The starting design was a 75-residue minibinder against a LytR/AlgR family response regulator transcription factor from Bifidobacterium.

Target sequence: MRIPLADIRYLDVRRNYVTVHADRDYTVKRPLGEFEAELGDGFCRVGRAMIVNLRRIRCVGRSSVQLTDGTTLPLPRGAYEPLNRAIIDQT

Starting binder: QIFFFNFNFEFNFDDASDRNLEELIERAKRRIRRLAREQKRNRRDREVREKLQRVTIIYLILLRIREERRRAAAQ

This is the structural model for those sequences.
């Protein structure tokens, strides 16, 4: 996959398909966990269904995260504190 | 003079509890110390310099929030 990491805003999964949200959407049939391992530092797993680029976060609220492009993603219960810790540890 | 930073570092930690806020401040301090040591070993590493800049901005935001809460509590 030839997508620059800086262009990736977030990934999500529906069933067995992961969508990489970058300059455009790229959808592949691969487990999200394989992407988590490949993306590494700067990306954080959020719940079971998402990986977020920590450098694309503008605001973390109690129930949502807003990205720098205005996209708002739901934040699963219990993800608030781990996400804030990850921002500091991995940004 | 203040170096112009990317405006996209407007993190809002206002929903953090006081205990959580103190934890985040301490995490940021520890990471700044680690990155500063790394930078001394390799002064030309752009990636380390950029990481240090980013976490420093976050640390200053956290300190500002703590100060604002302390002032509100003193009223």
């Amino acid at each position: 996959m030839r997508i620059p990491l800086a262009d990736i805003r977030y990934l999500d999964v529906r069933r067995n398909y992961v969508t990489v949200h970058a300059d455009r959407d790229y959808t592949v049939k691969r487990p999200l966990g394989e992407f988590e391992a490949e993306l590494g530092d700067g990306f954080c797993r959020v719940g079971r269904a998402m990986i977020v680029n920590l450098r694309r976060i503008r605001c973390v609220g109690r129930s949502s995260v807003q990205l720098t492009d205005g996209t708002t993603l739901p934040l699963p219960r219990g993800a608030y504190e781990p996400l804030n810790r990850a921002i500091i540890d991995q940004t | 003079q203040i170096f112009f930073f990317n405006f996209n570092f407007e993190f809002n930690f206002d929903d953090a509890s006081d205990r959580n806020l103190e934890e985040l401040i301490e995490r940021a301090k520890r990471r700044i110390r680690r990155l500063a040591r790394e930078q001394k070993r390799n002064r030309r590493d752009r990636e380390v310099r950029e990481k240090l800049q980013r976490v420093t901005i976050i640390y200053l935001i956290l300190l500002r929030i703590r100060e604002e809460r302390r002032r509100a509590a003193a009223q």

All structures and binding effects described here were computed, and none was measured in a laboratory.

The binder's N-terminal loop ran along the target's I57–R62 stretch and on to its Y80 and N84. The binder's first helix lay against the target's C-terminal helix, with L24 and R27 on target I88 and R31 hydrogen-bonded to the backbone at the chain's end. From the binder's second helix, R54 reached target R55 and T91.

Each mutant was compared with the parent, the best design up to that point. Mutations always refer to the binder, and target residues are labelled as such.

## Mutant 1

R31→K + R54→Q + I58→L came out behind in the prediction. K31 kept the hydrogen bonds to the backbone of target I88, D89 and T91, but no longer rested against D89 and Q90. Q54 removed a like-charge approach to target R55 yet only grazed T91, which L58 now contacted. The binder also shifted, so no single cause stood out.

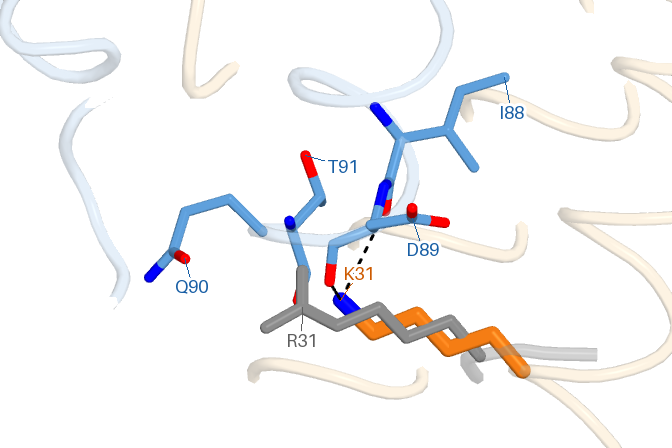
R31→K beside target I88, D89, Q90 and T91, with the old side chain gray, the new one orange and target residues blue. Only one of the repeated predictions is pictured each time, with dashes for its possible hydrogen bonds; the text goes by what most predictions agree on, which may be fewer bonds.

## Mutant 2

E10→K + E23→S + V55→A was predicted to impair binding. None of the new residues held a steady contact. S23 gave up the salt bridge to target R85, a plausible cost, and K10 put a positive charge where glutamate had brushed target R58.

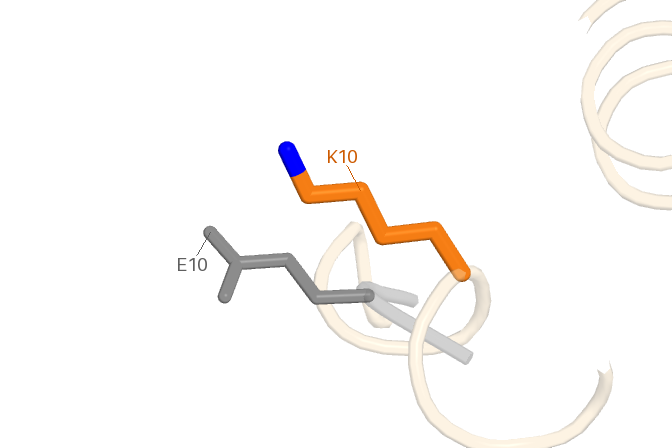
E10→K, with the old binder overlaid on the new pose and no target residue near enough to draw.

## Mutant 3

With D15→G + L24→A + A28→Y, the modelled interface deteriorated sharply, and the binder could not be placed reliably. D15 had hydrogen-bonded to the backbone of target R62, and L24 had covered target N84, R85 and I88. Trimming both side chains probably removed support from loop and helix at once.

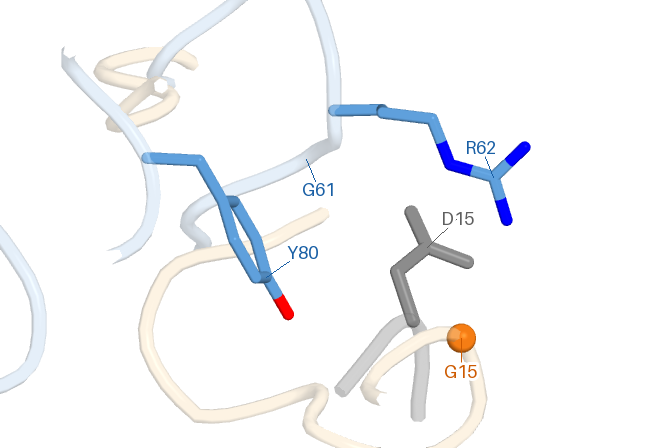
D15→G overlaid on the parent's pose, near target G61, R62 and Y80.

## Mutant 4

D15→I + E23→Q + R27→Y was far inferior by the score. I15 lay against target G61, R62 and Y80 but lacked aspartate's hydrogen bond. Q23 and Y27 gave up salt bridges to target R85 and D89, although Y27 still hydrogen-bonded to D89. L24 also slipped off target I88. Neutral contacts apparently did not make up for the charged ones.

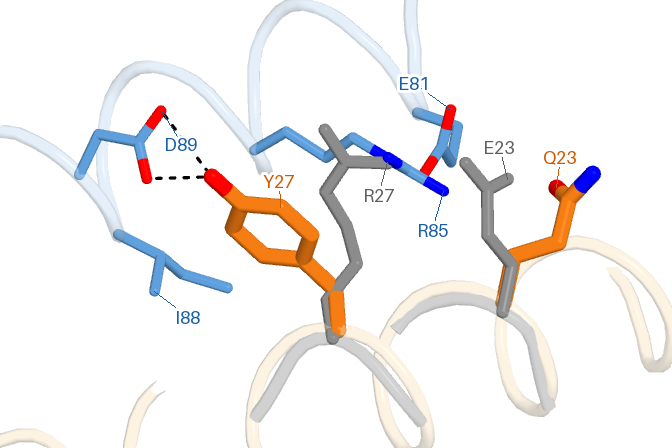
R27→Y and E23→Q near target E81, R85, I88 and D89, with the old binder overlaid on the new pose.

## Mutant 5

F5→L + N6→D + F11→L + D15→E came out ahead in the prediction and became the parent. E15 kept the hydrogen bond to target R62's backbone and added one from its own backbone to R62; the longer side chain may have seated the loop better. L11 moved from target I57 and I87 to C59, D6 grazed target R58 and T68, and L5 made no lasting contact. The gain could not be assigned to one mutation.

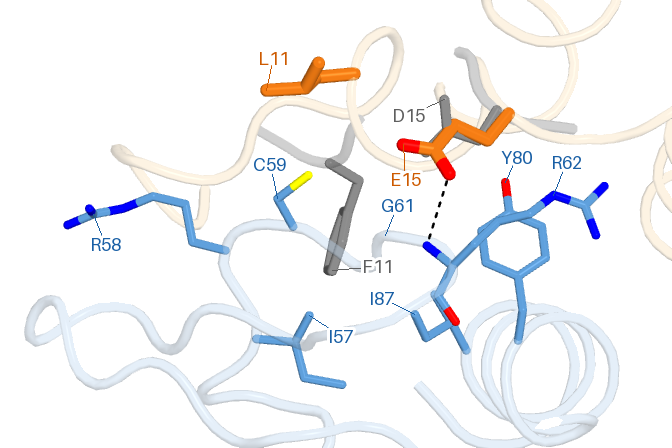
D15→E and F11→L among target I57, R58, C59, G61, R62, Y80 and I87.

## Mutant 6

F4→H + N8→I + F13→Y + E23→L fell far behind in the prediction, leaving the pose uncertain. In the parent, N8 had paired backbone to backbone with target R58, and F13 had rested on target N84. Either contact might have been disturbed, and leucine could not preserve E23's salt bridge to target R85.

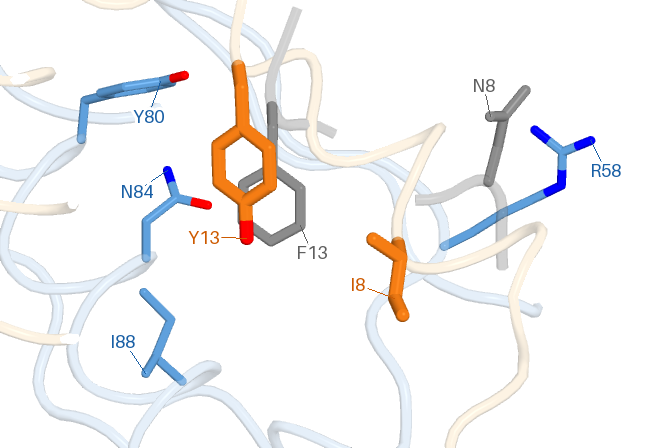
F13→Y and N8→I with target R58, Y80, N84 and I88.

## Mutant 7

E15→L + E23→M + K51→T was predicted to impair binding severely, and no dependable arrangement emerged. The acids had engaged target R62 and R85, whereas K51 had only skimmed target T91. Hydrophobic side chains in place of both acids seemed the likelier problem.

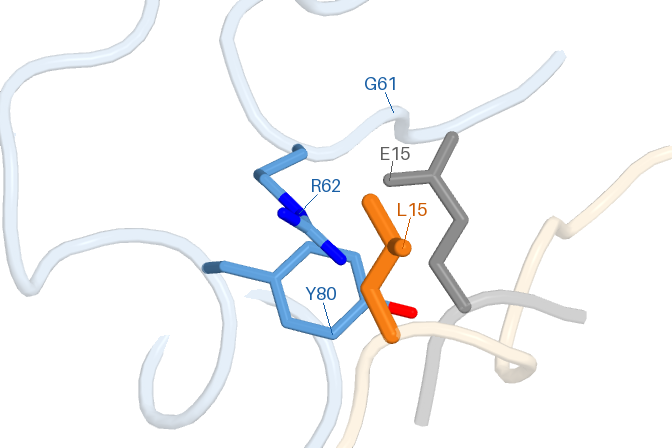
E15→L beside target G61, R62 and Y80.

## Mutant 8

The modelled interface deteriorated greatly with F4→W + N8→Y + R19→W. W4 found a new contact on target T91, but Y8 lost the backbone pairing with target R58, and W19 lost a salt bridge to target E81. I58 also left target I88. The added aromatic bulk seemed a poor trade for these interactions.

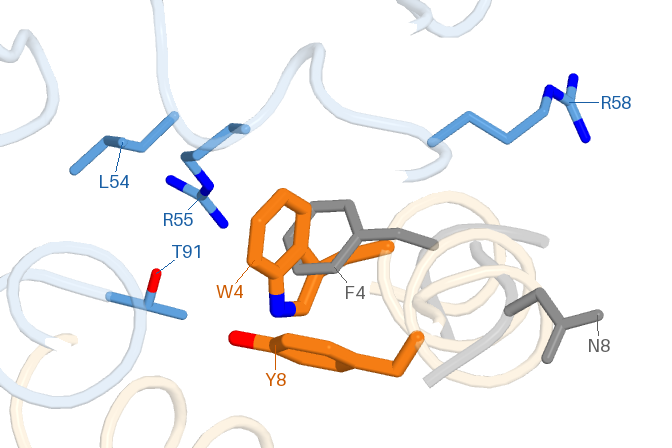
F4→W and N8→Y with target L54, R55, R58 and T91.

## Mutant 9

F4→W + E15→Y + A16→S was much inferior by the score, with no trustworthy placement. E15 and A16 had tied the loop to target R62 and Y80, largely through backbone hydrogen bonds. A bulky ring at position 15 may have disrupted that close fit.

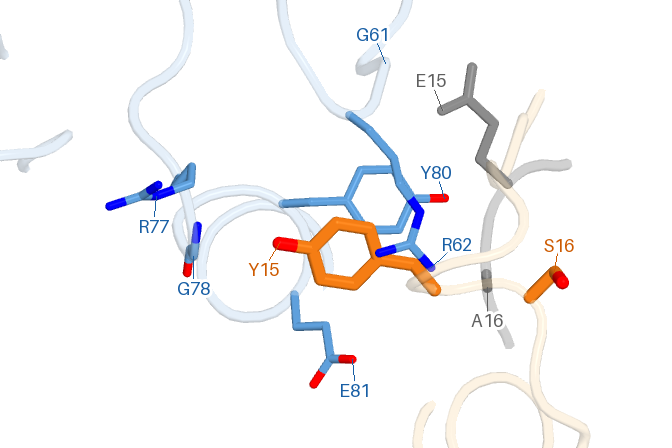
E15→Y and A16→S overlaid on the parent's pose, near target G61, R62, Y80 and E81.

## Mutant 10

F7→D + R54→V + L62→H came out far behind in the prediction, and the binder's position was unresolved. Aspartate replaced a ring that had lain on target I57, while valine could not reproduce R54's side-chain hydrogen bonding to target T91. The binder's L62 had been marginal to the interface, though histidine there might have unsettled the fold.

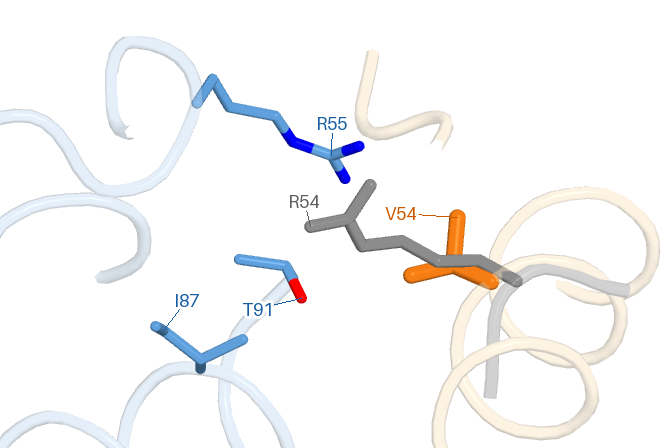
R54→V overlaid on the parent's pose, near target R55, I87 and T91.

## Mutant 11

For D6→E + A16→K + R31→E, the prediction was greatly impaired binding and an unsettled pose. R31 had donated hydrogen bonds to the backbone of target I88, D89 and T91. Glutamate cannot do that and would face the acidic D89. K16 also added bulk where the loop met target Y80.

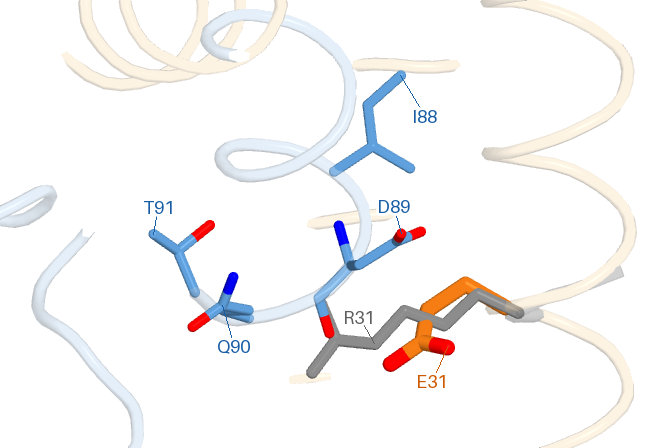
R31→E overlaid on the parent's pose, near target I88, D89, Q90 and T91.

## Mutant 12

D6→Y + E23→A + R54→M was far inferior by the score and gave no credible docking. D6 had been peripheral, but the other mutations removed side chains that formed the salt bridge to target R85 and a hydrogen bond to target T91. Those losses may have compounded.

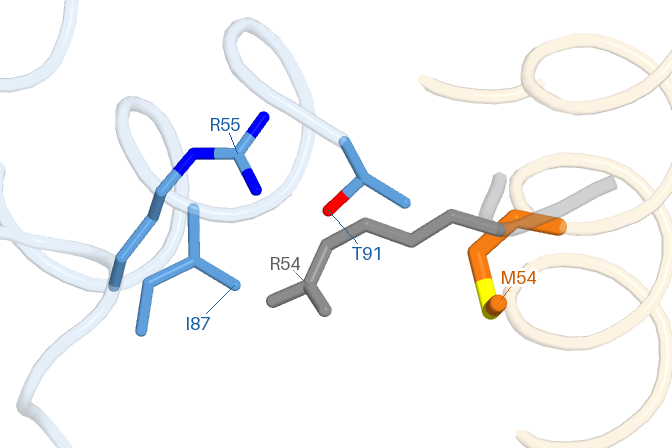
R54→M beside target R55, I87 and T91.

## Mutant 13

With D6→N + F7→P + S17→T + R54→M, the modelled interface deteriorated. P7 lost the contact with target I57, M54 let go of target T91, and N6 made no stable contact. T17 brushed target R62 just as serine had. Relieving the like-charge pairing with target R55 apparently did not offset the losses.

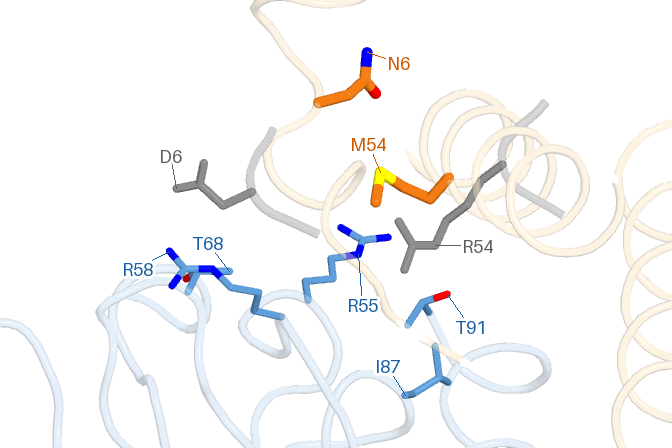
R54→M and D6→N with target R55, R58, T68, I87 and T91.

## Mutant 14

E15→S + A16→Y + V55→I landed far behind in the prediction, despite new contacts. S15 hydrogen-bonded to target R62 and Y80, Y16 to target N84, and I55 met target I88. However, the binder shifted, the loop's backbone hydrogen bonds at 15 and 16 disappeared, and L24 left target I88. The original seating seemed to matter more than the additions.

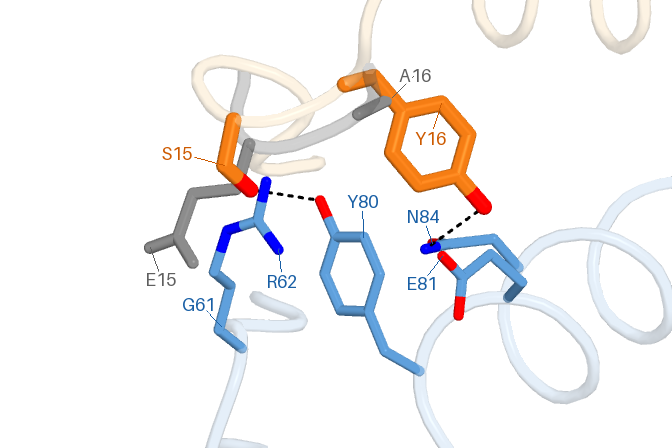
E15→S and A16→Y among target G61, R62, Y80, E81 and N84.

## Mutant 15

F9→L + N20→E + V55→A was predicted to improve binding and was carried forward as the parent. N20 had simply touched target E81, whereas E20 formed a salt bridge with target R62, perhaps outweighing its nearness to the acidic E81. L9 and A55 had no steady contacts. Elsewhere, L11 reached target I57, N12 paired with target R58's backbone, and R31 settled against target I88. The salt bridge was an appealing explanation but was not tested alone.

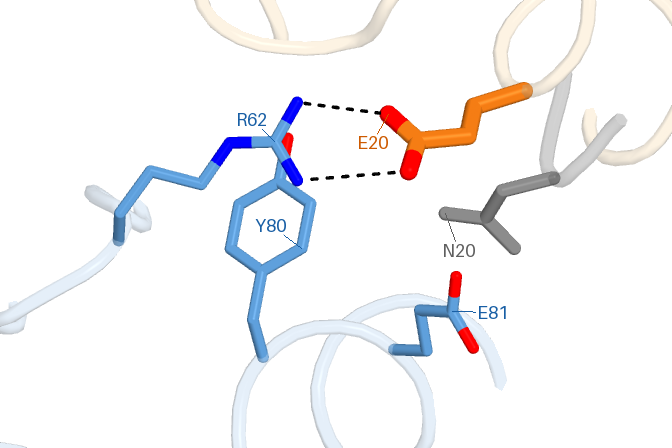
N20→E beside target R62, Y80 and E81.

## Mutant 16

R27→E + R31→K + K51→E + I58→W was heavily inferior by the score, and the pose became unreliable. R27 had lain across target I88 and formed a salt bridge with target D89, so reversing its charge probably turned attraction into repulsion. E51 also put an acid near target D41, and W58 may have crowded the helix contact.

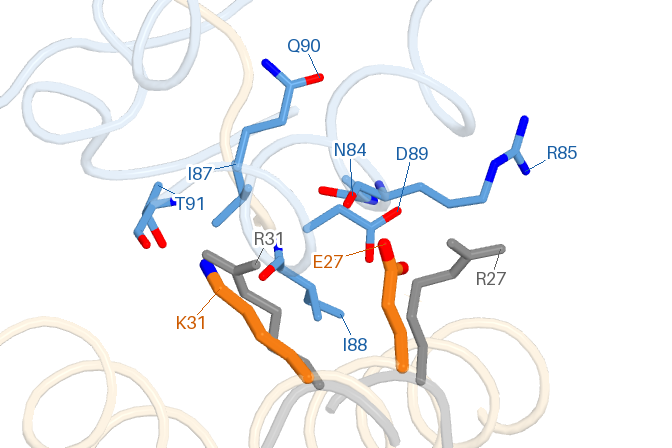
R31→K and R27→E overlaid on the parent's pose, near target R85, I88, D89 and T91.

## Mutant 17

The modelled interface deteriorated badly with S17→I + E20→K + K51→Y, and no firm placement remained. S17 and K51 had made only glancing contacts. Lysine at 20 would face target R62 with a like charge, a likely penalty even with target E81 nearby.

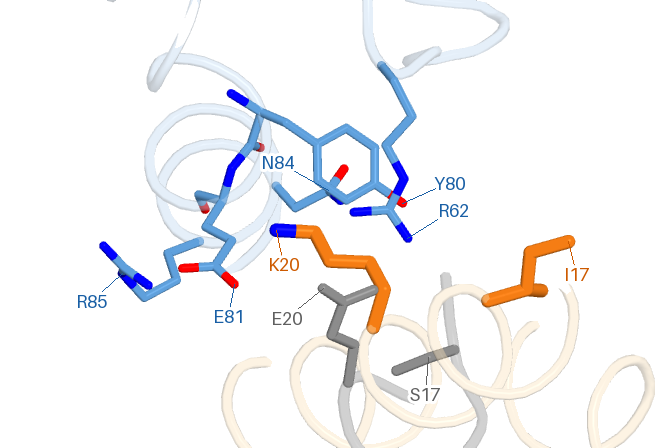
E20→K and S17→I overlaid on the parent's pose, near target R62, Y80, E81, N84 and R85.

## Mutant 18

N8→H + E10→R + E15→D + R31→E trailed far behind in the prediction, with the docking in doubt. E10 had by now formed a salt bridge with target R58, which arginine would oppose, and E31 again removed the donor for the target's terminal backbone. Aspartate at 15 had been workable in the starting design, making the charge reversals the stronger suspects.

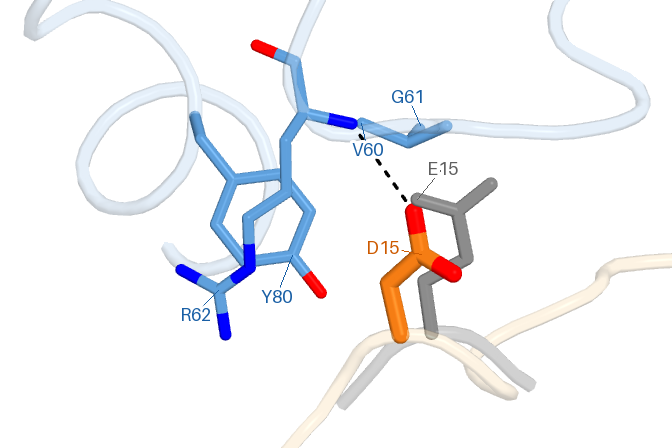
E15→D beside target V60, G61, R62 and Y80.

## Mutant 19

D6→N + S17→R + R54→I + L62→V was predicted to impair binding greatly and yielded no convincing pose. R17 introduced a positive charge near target R62, and I54 replaced an arginine that had lain against target R55. The parent's contacts at these positions were sparse and did not explain so large a drop.

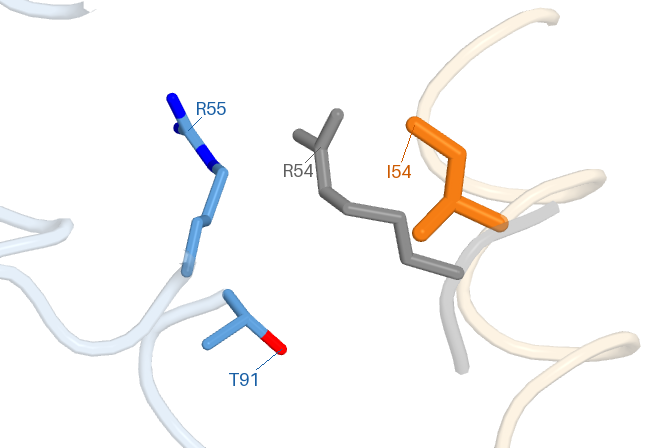
R54→I overlaid on the parent's pose, near target R55 and T91.

## What the target wants

The best design was mutant 15, carrying F5→L + N6→D + F9→L + F11→L + D15→E + N20→E + V55→A. It was far superior to the start by the score, and its interface was predicted with confidence.

Final binder: QIFFLDFNLELNFDEASDRELEELIERAKRRIRRLAREQKRNRRDREVREKLQRATIIYLILLRIREERRRAAAQ

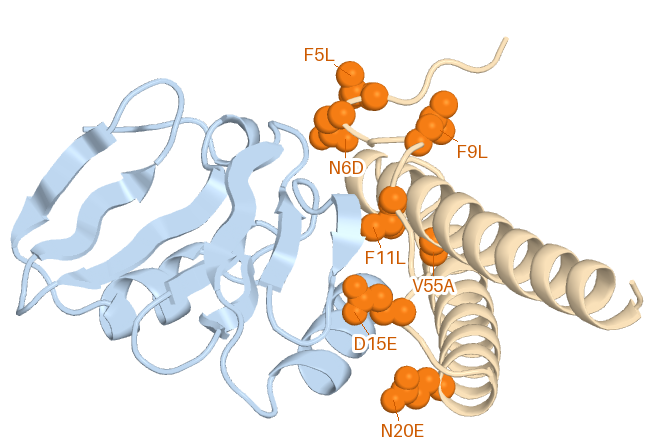
The final complex, with the target pale blue, the binder pale orange and side chains that differ from the start as orange spheres.

Because mutations always came in groups, preferences at single positions remained inferences. Along the loop, the predictions favored an acid at 10 facing target R58, hydrophobic residues at 11 and 13 against target I57, I87 and N84, and backbone pairing from 12 to target R58. Glutamate at 15 and a small alanine at 16 suited the close hydrogen bonding to target R62 and Y80.

On the first helix, they favored glutamate at 20 for target R62, leucine at 24 over target I88, and arginines at 27 and 31 for target D89 and the terminal backbone. E23 and R54 also seemed worth keeping, since every mutant that replaced either came out behind, though the contacts only partly explained why.

The predictions argued against reversing charges at 10, 20, 27 or 31, trading the acids at 15 and 23 for neutral residues, and adding bulk at 16. New contacts were of little predicted use when they came at the cost of the loop's backbone hydrogen bonds or the helix's seat on target I88.